A binder for this site on the DUF2513 domain-containing protein from an unclassified Pseudovibrio faced an awkward chemical problem. The surface was made largely of strands and a loop, rich in serine and asparagine, with only scattered hydrophobic side chains and charged groups. Covering it meant burying the nonpolar patches while finding partners for polar groups that would otherwise be content in water.

Target sequence: MSTLRVHQQLIGKILHFLYERGLSKTDISSRMAQEFYEGTTLEGEKGFATFSDVIDWMEQEGIISIVNNSKALSGSFNHYGVQLTSYGISLIQNQKFEELDKNTIEEVIESSNGEISSEKYGKIGSLIGGIIGGVAQSVG

Starting design, a 92-residue minibinder: SGKKEQLKIELATLAKLTNDRLKEDKKVKGNLKKIEEIVKEFQDNKLTMEEVKEKLKKQLEEIKKKVEDEDDKNMVENQLEFLKDAVNYALQ

Folding the sequences together gives this model.
Amino acid sequence: MSTLRVHQQLIGKILHFLYERGLSKTDISSRMAQEFYEGTTLEGEKGFATFSDVIDWMEQEGIISIVNNSKALSGSFNHYGVQLTSYGISLIQNQKFEELDKNTIEEVIESSNGEISSEKYGKIGSLIGGIIGGVAQSVG
Amino acid sequence: SGKKEQLKIELATLAKLTNDRLKEDKKVKGNLKKIEEIVKEFQDNKLTMEEVKEKLKKQLEEIKKKVEDEDDKNMVENQLEFLKDAVNYALQ
């Protein structure tokens, strides 16, 4: 499952991780991969290309910013100073989704008390992808 | 050969990012200077890949013991893992 579904699960997990850090910059590295893979089919795998593709996509789409990065031929990477952008924060706080029972992503995170399933993370990632693709789901 | 030249680039980046992060920490100023010197020696072909690995590892481990901020410690751990993987790949 190094497919769009796994990408969507990782998007949701990365958003949650960064949300907990607010506006603070933090580092994301290949050393942390297993923390993000928990409950996915990447659990126990390296999967660095998949993880890196998701980070790069989120930066390309303007959801996150990265101060510096390094990537080695080994597949190892470090992304330094990762932070949600204003747009990324808006996606988490201001968009309500029918698929989340008319809640925002922030409301789902806050109500979960830290226990969000990989399936729910995948739904969050899918909804972000829908907004980026021009299919916005807003209930006001 | 191609791997060694790429490794020179990767280790120069490691040194730059480590310095950019920690340059205001007076406790590690000497270690940062030594890291720059080690990378230059490697770029000048004065060190083998194993020698540069061990010399950089030593400096990064010393930095890890000196830094107090947990985020900075985690950054140094990231640099240590990156160093290990980059050199081990090039030695294959």
């Amino acid at each position: 499952m190094s497919t769009l579904r796994v990408h969507q699960q990782l998007i949701g997990k990365i958003l949650h991780f960064l949300y907990e850090r607010g506006l603070s910059k933090t580092d994301i590295s290949s050393r942390m991969a297993q923390e993000f893979y928990e409950g996915t089919t990447l659990e126990g795998e390296k999967g660095f290309a998949t993880f890196s593709d998701v980070i790069d996509w989120m930066e390309q789409e303007g959801i996150i910013s990265i101060v510096n990065n390094s990537k080695a031929l080994s597949g190892s990477f470090n992304h330094y100073g990762v932070q949600l952008t204003s747009y990324g924060i808006s996606l988490i706080q201001n968009q309500k989704f029918e698929e989340l029972d008319k809640n925002t992503i922030e409301e789902v995170i806050e109500s979960s008390n830290g226990e969000i399933s990989s399936e729910k993370y995948g739904k969050i990632g899918s909804l972000i992808g829908g907004i980026i693709g021009g299919v916005a789901q807003s209930v006001g | 050969s191609g791997k060694k030249e790429q490794l020179k680039i990767e280790l120069a980046t490691l040194a730059k990012l480590t310095n950019d992060r920690l340059k205001e920490d007076k406790k590690v100023k000497g270690n940062l200077k030594k890291i720059e010197e080690i990378v230059k020696e490697f770029q000048d072909n004065k060190l083998t890949m194993e020698e540069v690995k061990e010399k950089l590892k030593k400096q990064l481990e010393e930095i890890k013991k000196k830094v107090e901020d947990e985020d900075d410690k985690n950054m140094v751990e990231n640099q240590l893992e990156f160093l290990k993987d980059a050199v081990n790949y090039a030695l294959q």

All structures and binding outcomes described here were computed, and none was measured.

The starting design approached with helices 1 and 4. From helix 1, Gln6 and Glu10 met the target's Leu73 and Ala72, Leu17 lay against its Asn68 and Tyr80, and Arg21 paired with its Asp27. Helix 4 ran from the target's Tyr80 and Arg31 to its Leu73 and Ser74, with the binder's Phe82 in between. Each mutant was made from, and compared with, the best design so far, called the working design.

## Mutant 1: positions 6, 10 and 74

Gln6Ser + Glu10Val + Asn74Ile gave a large predicted loss. The binder's Gln6 had rested on the target's Leu73, Glu10 had packed on Ala72 and hydrogen-bonded to the Leu73 backbone, and Asn74 had only grazed the target's Arg31. Serine is shorter than glutamine and valine has no hydrogen-bonding side chain, so the hold on the loop may have weakened. The mutant could not be placed reliably on the target, however, and no single replacement could be blamed.

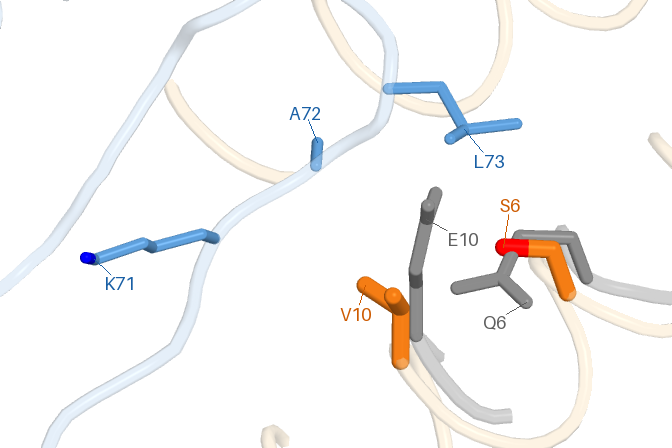
Glu10Val and Gln6Ser beside the target's Lys71, Ala72 and Leu73, with old side chains in gray, new ones in orange and target residues in blue. In every panel, a dashed line is a polar contact in that particular model; only those that persist from model to model count as bonds in the text.

## Mutant 2: positions 17, 45 and 75

Leu17Asn + Asn45Asp + Met75Phe was predicted to improve binding. Leu17 had simply packed against the target's Asn68 and Tyr80, whereas Asn17 kept the tyrosine contact and hydrogen-bonded to Asn68, a plausible match of amide with amide. Phe75 lay on Tyr80 as methionine had, now offering an aromatic ring. Position 45, in a binder loop, had no lasting target contact in either form. The credit could not be divided, and all three replacements entered the working design.

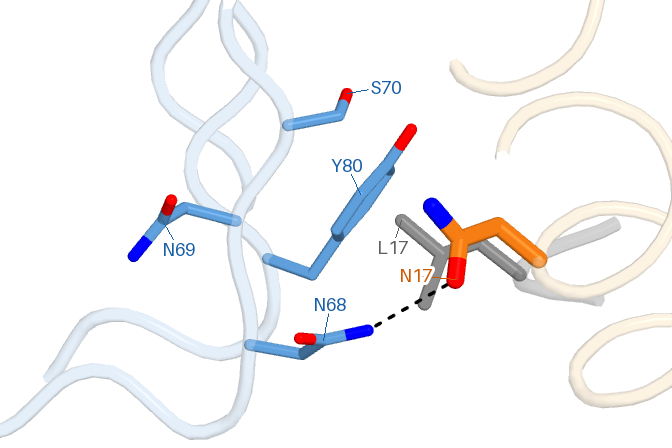
Leu17Asn with the target's Asn68, Asn69, Ser70 and Tyr80.

## Mutant 3: position 78

Asn78Gln was predicted to be strongly deleterious. The binder's Asn78, on helix 4, had packed on the target's Ser29 and hydrogen-bonded to Ser29 and Arg31. Glutamine merely brushed the target's Asp27, Asn78 and Tyr80. The binder's Thr13 gained packing on Ser70, but its Asn17 lost the bond to Asn68, and its Asn74 lost a bond that it made to Arg31 in the working design. One extra methylene apparently put the amide out of register and unsettled the wider network.

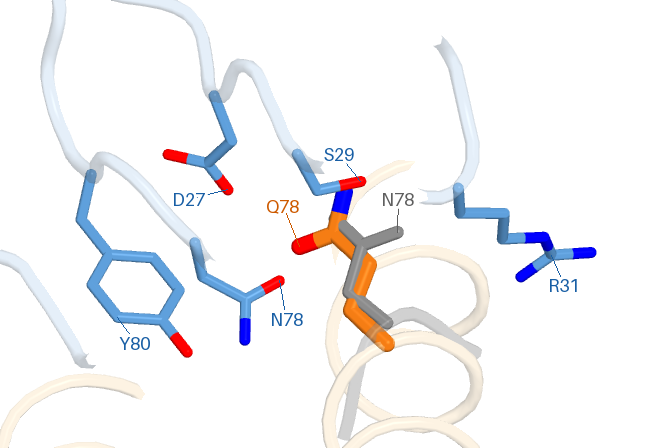
Asn78Gln among the target's Asp27, Ser29, Arg31, Asn78 and Tyr80.

## Mutant 4: position 10

For Glu10Phe, the predicted effect was strongly negative. The ring still packed on the target's Ala72, but could not reproduce glutamate's hydrogen bond to the Leu73 backbone. Contacts along helix 4 shifted too: Phe82 left Ala72 and picked up the target's Asn78, while Gln79 gained packing on Tyr80. Nonpolar contact seemed a poor substitute for an acceptor facing the loop backbone.

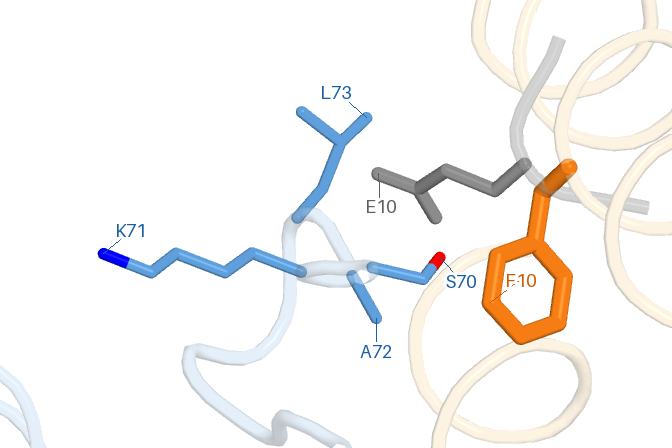
Glu10Phe near the target's Ser70, Lys71, Ala72 and Leu73.

## Mutant 5: position 86

Ala86Tyr brought a large predicted loss. Alanine, on helix 4, had made only glancing contact with the target's Ala72 and Ser74, and with tyrosine no dependable complex emerged. Light contact evidently did not imply spare room: the helix probably passed too close to the loop to admit a ring.

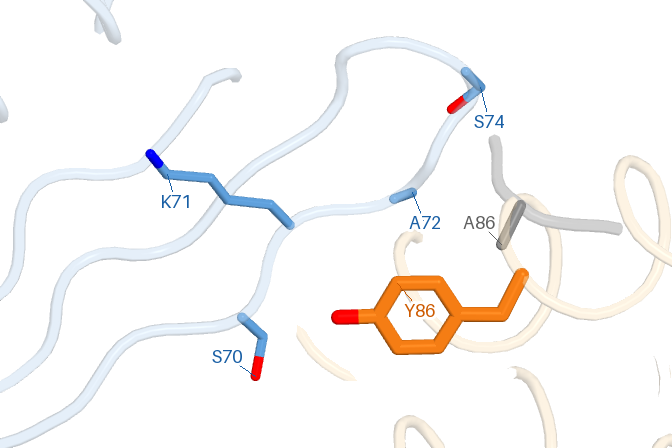
Ala86Tyr beside the target's Ser70, Lys71, Ala72 and Ser74.

## Mutant 6: positions 17, 75 and 89

Asn17Asp + Phe75Val + Tyr89Met was predicted to impair binding severely. The binder's Asn17 had bonded to the target's Asn68 and shared Tyr80 with Phe75, while Tyr89 had covered Leu73 and Ser74. The mutant's position on the target was uncertain. Aspartate exchanged a hydrogen-bond donor for a charge, and the other replacements removed aromatic surface, any of which could have contributed.

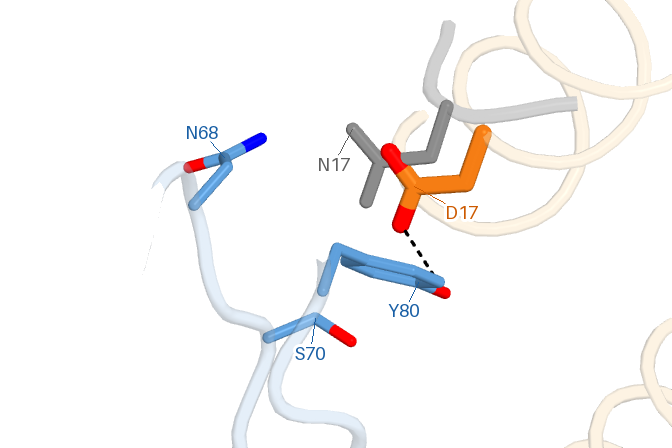
Asn17Asp with the target's Asn68, Ser70 and Tyr80.

## Mutant 7: positions 21, 86 and 89

A large predicted loss followed Arg21Ser + Ala86Trp + Tyr89His. No trustworthy binding arrangement was found. Serine could not preserve the salt bridge from the binder's Arg21 to the target's Asp27, and histidine offered a smaller, more polar ring where Tyr89 had met Leu73 and Ser74. Tryptophan at 86 may have crowded the loop, as suspected for tyrosine, though it was not tested alone.

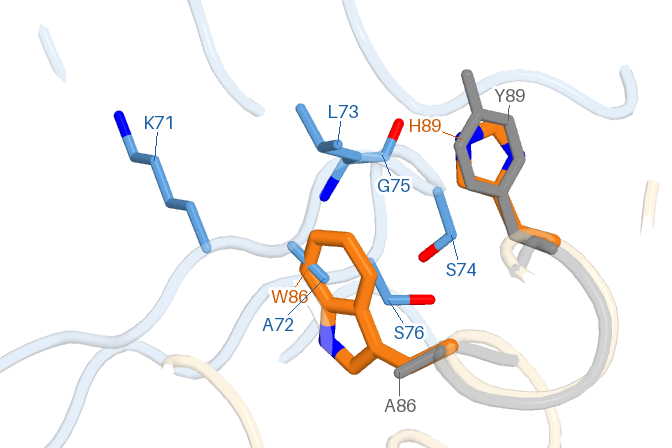
Ala86Trp and Tyr89His, with the mutant laid onto the earlier design's pose, beside the target's Lys71 to Ser76.

## Mutant 8: position 10

Glu10Trp was predicted to be highly deleterious. Glutamate had fitted against the target's Ala72 while bonding to the Leu73 backbone, and the tryptophan mutant had no well-defined placement. Like phenylalanine, tryptophan added bulk and removed the acceptor, so either change might explain both results.

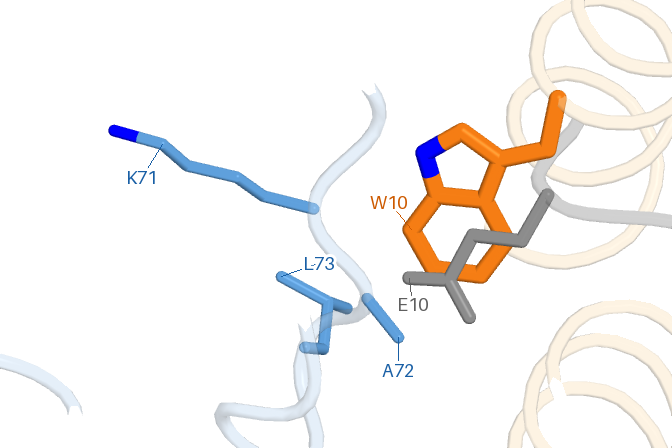
Glu10Trp near the target's Lys71, Ala72 and Leu73.

## Mutant 9: position 21

The predicted effect of Arg21Glu was negative. Arginine on helix 1 had formed a salt bridge with the target's Asp27, whereas glutamate made no persistent target contact, as expected of like charges. The loss was milder than those at positions 10, 78 and 86, suggesting that the ion pair supported the interface without alone determining it.

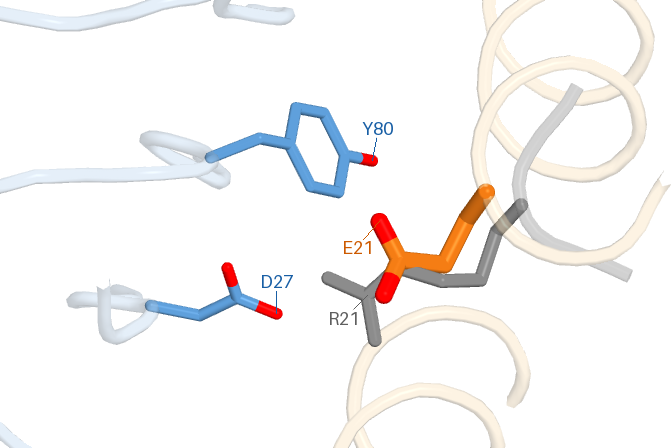
Arg21Glu with the target's Asp27 and Tyr80.

## Mutant 10: position 13

Thr13Ser produced a predicted gain. Threonine on helix 1 had scarcely reached the target's Ser70, but serine hydrogen-bonded to it, and the binder's Asn17 acquired a bond to Ser70 as well. Removing the methyl group probably freed the hydroxyl to turn toward its partner, or let the helix settle closer. Ser13 was carried into the working design.

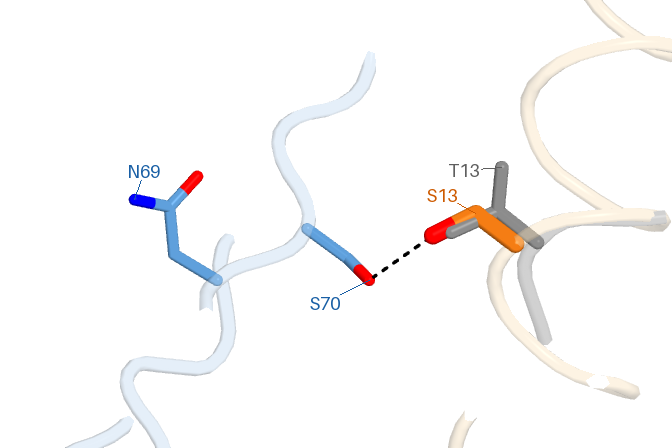
Thr13Ser beside the target's Asn69 and Ser70.

## Mutant 11: position 68

Glu68Lys was predicted to be neutral. This binder loop position engaged the target with neither side chain, which presumably explained why reversing its charge mattered so little. The working design was unchanged.

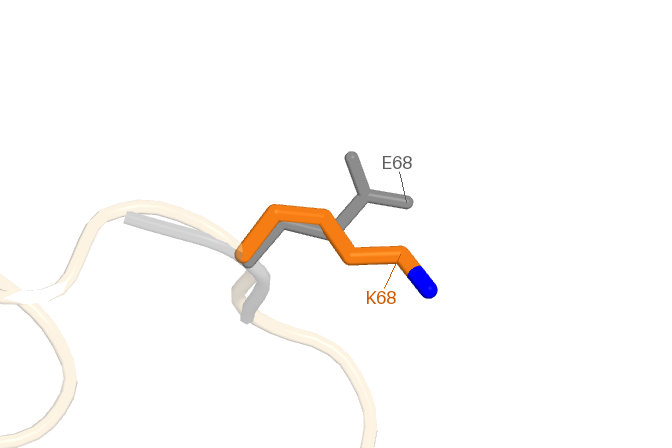
Glu68Lys, with no target residue close enough to be drawn.

## Mutant 12: position 65

Lys65Glu left predicted binding about the same. The residue, on the binder's helix 3, had no regular partner on the target before or after this charge reversal, and the replacement was not retained.

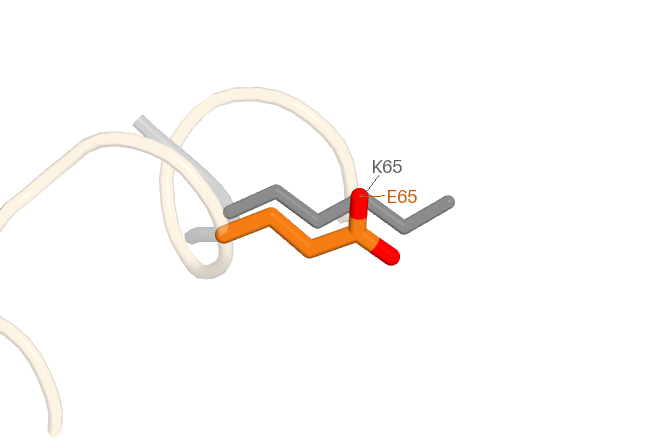
Lys65Glu, with no target residue near enough to show.

## Mutant 13: position 49

The predicted effect of Met49Pro was negligible, and methionine stayed. Neither residue made sustained contact with the target. Proline often disrupts helices, but position 49 lay near the beginning of the binder's helix 3, where it is usually easier to accommodate.

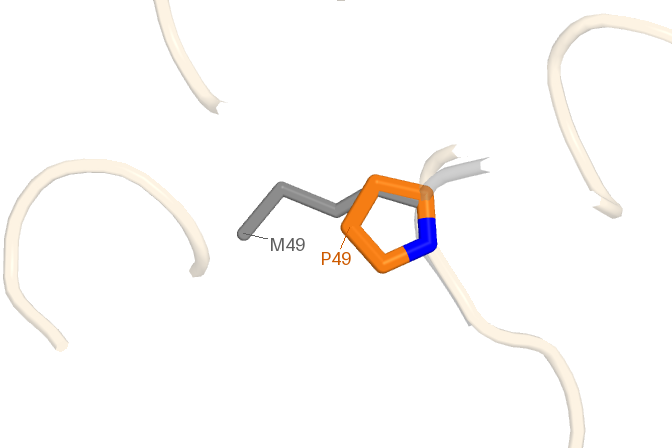
Met49Pro, with no target residue within drawing range.

## Mutant 14: position 89

Tyr89Phe was predicted to be neutral. Phenylalanine on helix 4 packed against the target's Leu73 and Ser74 just as tyrosine had, implying that the ring supplied the contact and the hydroxyl added little. The working design kept tyrosine.

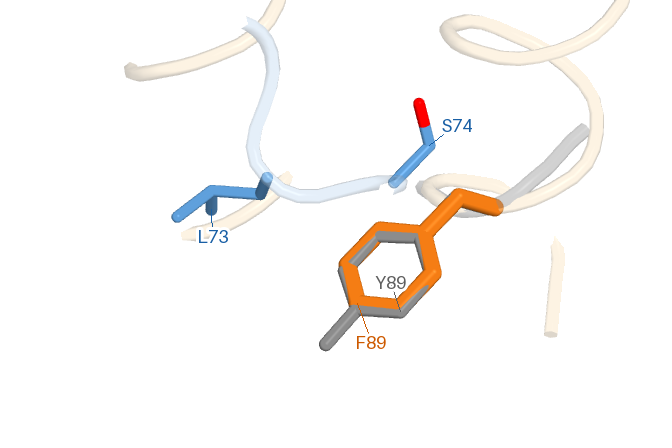
Tyr89Phe against the target's Leu73 and Ser74.

## Mutant 15: positions 6, 10 and 82

Gln6Tyr + Glu10Leu + Phe82Ala was predicted to impair binding greatly. The binder's Phe82 had spread across the target's Ser70, Lys71, Ala72, Ser76 and Phe77, a surface that alanine could hardly cover. Leucine also lacked Glu10's acceptor for the Leu73 backbone, and tyrosine put a ring where Gln6 had touched Leu73. With no credible complex to inspect, these effects could not be separated.

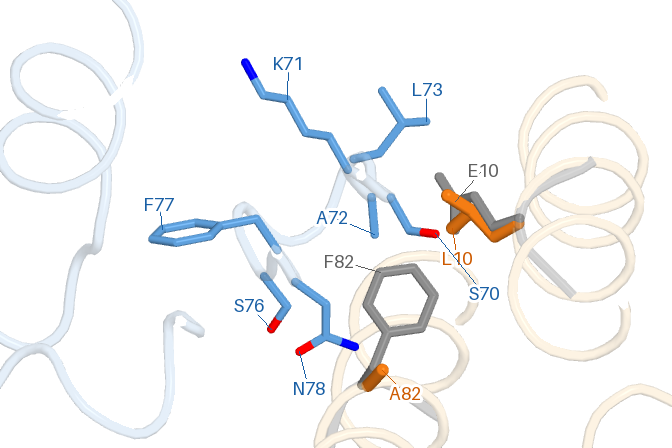
Phe82Ala and Glu10Leu, with the mutant laid onto the earlier design's pose, near the target's Ser70 to Leu73 and Ser76 to Asn78.

## Mutant 16: positions 74, 81 and 82

Asn74Asp + Glu81Pro + Phe82Leu led to a large predicted loss. Asp74 gave up asparagine's hydrogen bond to the target's Arg31, despite its complementary charge. Pro81 still packed on Arg31, but may have strained helix 4. Of the broad patch beneath Phe82, leucine reached only the target's Ser76.

A backbone hydrogen bond appeared between the Asn78 residues of the two chains, while the binder's Ser13 lost its bond to Ser70 and its Gln79 lost one to the target's Asn78. The disturbance thus reached both helices, though its source was not isolated.

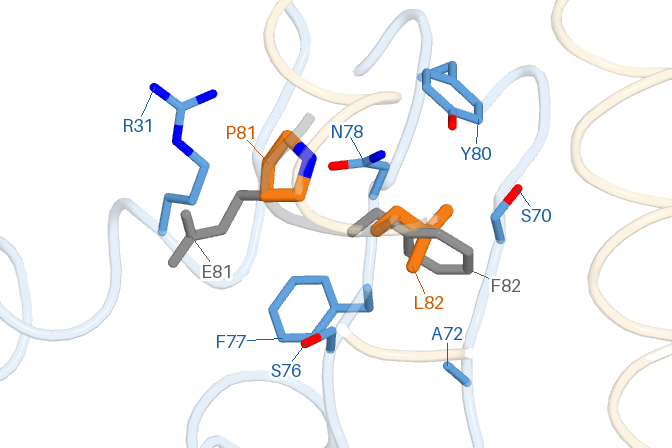
Phe82Leu and Glu81Pro with the target's Arg31, Ser70, Ala72, Ser76, Phe77, Asn78 and Tyr80.

## Mutant 17: positions 65, 68 and 72

Lys65Glu + Glu68Lys + Asp72Tyr was predicted to be beneficial. None of these binder positions held a stable target contact before or after, so the contacts did not explain the gain. The first two replacements had been neutral separately, which left Asp72Tyr on helix 4, or the combination, as possible causes. All three joined the working design.

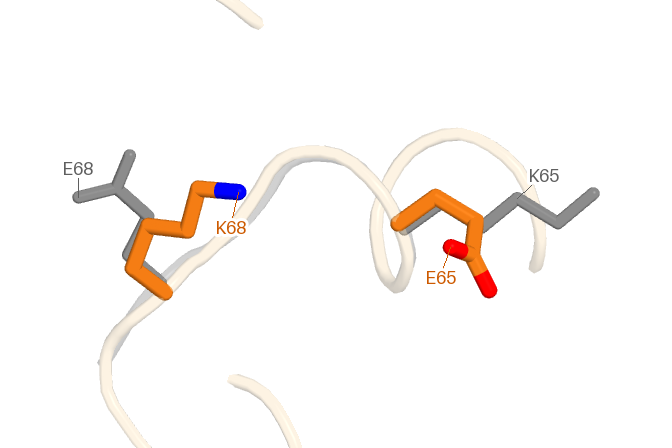
Lys65Glu and Glu68Lys, with no target residue close enough to appear.

## Mutant 18: positions 74, 75 and 82

For Asn74Asp + Phe75Asn + Phe82Trp, the predicted effect was severely negative. The binder's Asn74 had bonded to the target's Arg31, Phe75 had lain on Tyr80, and Phe82 had covered the patch around Ala72 and Ser76. The mutant could not be positioned with any certainty. Tryptophan may have been too large, but the changes facing Arg31 and Tyr80 were also plausible causes.

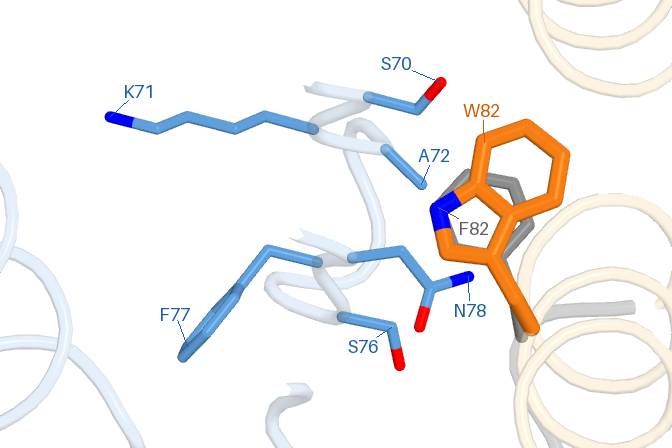
Phe82Trp beside the target's Ser70, Lys71, Ala72, Ser76, Phe77 and Asn78.

## The resulting design

The best design overall was mutant 17, carrying Thr13Ser + Leu17Asn + Asn45Asp + Lys65Glu + Glu68Lys + Asp72Tyr + Met75Phe. It showed a large predicted gain over the start, and its interface was modelled with confidence.

Final sequence: SGKKEQLKIELASLAKNTNDRLKEDKKVKGNLKKIEEIVKEFQDDKLTMEEVKEKLKKQLEEIKEKVKDEDYKNFVENQLEFLKDAVNYALQ

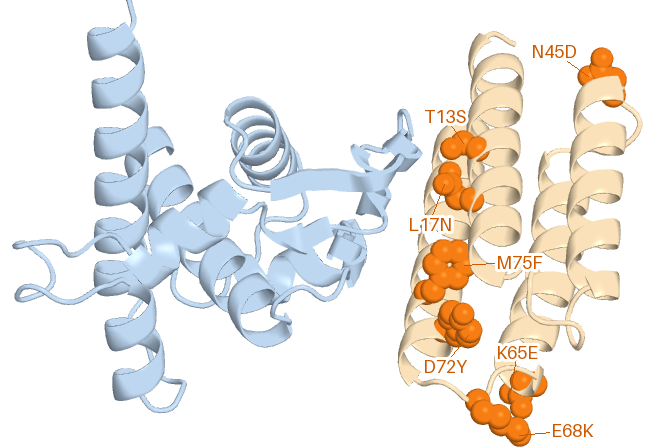
The whole final complex, with the target in pale blue, the binder in pale orange and side chains that differ from the start as orange spheres.

## What the target asked of a binder

The predictions favored polar side chains of the right length and shape. Single replacements supported the binder's Glu10 at the target's Leu73 backbone, Ser13 at Ser70, Arg21 at Asp27, and Asn78 at Ser29 and Arg31. Asparagines at binder positions 17 and 74 extended this network to the target's Asn68, Ser70 and Arg31, although neither was tested alone. Gln6, Gln79, Glu81 and Asp85 added contacts whose individual worth remained unknown.

Among these polar groups, the favored design placed rings: Phe75 on the target's Tyr80, Phe82 across the patch from Ser70 to Phe77, and Tyr89 on Leu73 and Ser74, where phenylalanine served equally well. Every mutant that altered Phe82 or removed Phe75 gave a large predicted loss, but always alongside other replacements.

The predictions argued against aromatic bulk at binder positions 10 and 86, a longer amide at 78, and a negative charge at 21. They favored keeping alanine at 86 and matching the target's polar groups with well-placed partners, even when that meant a smaller side chain.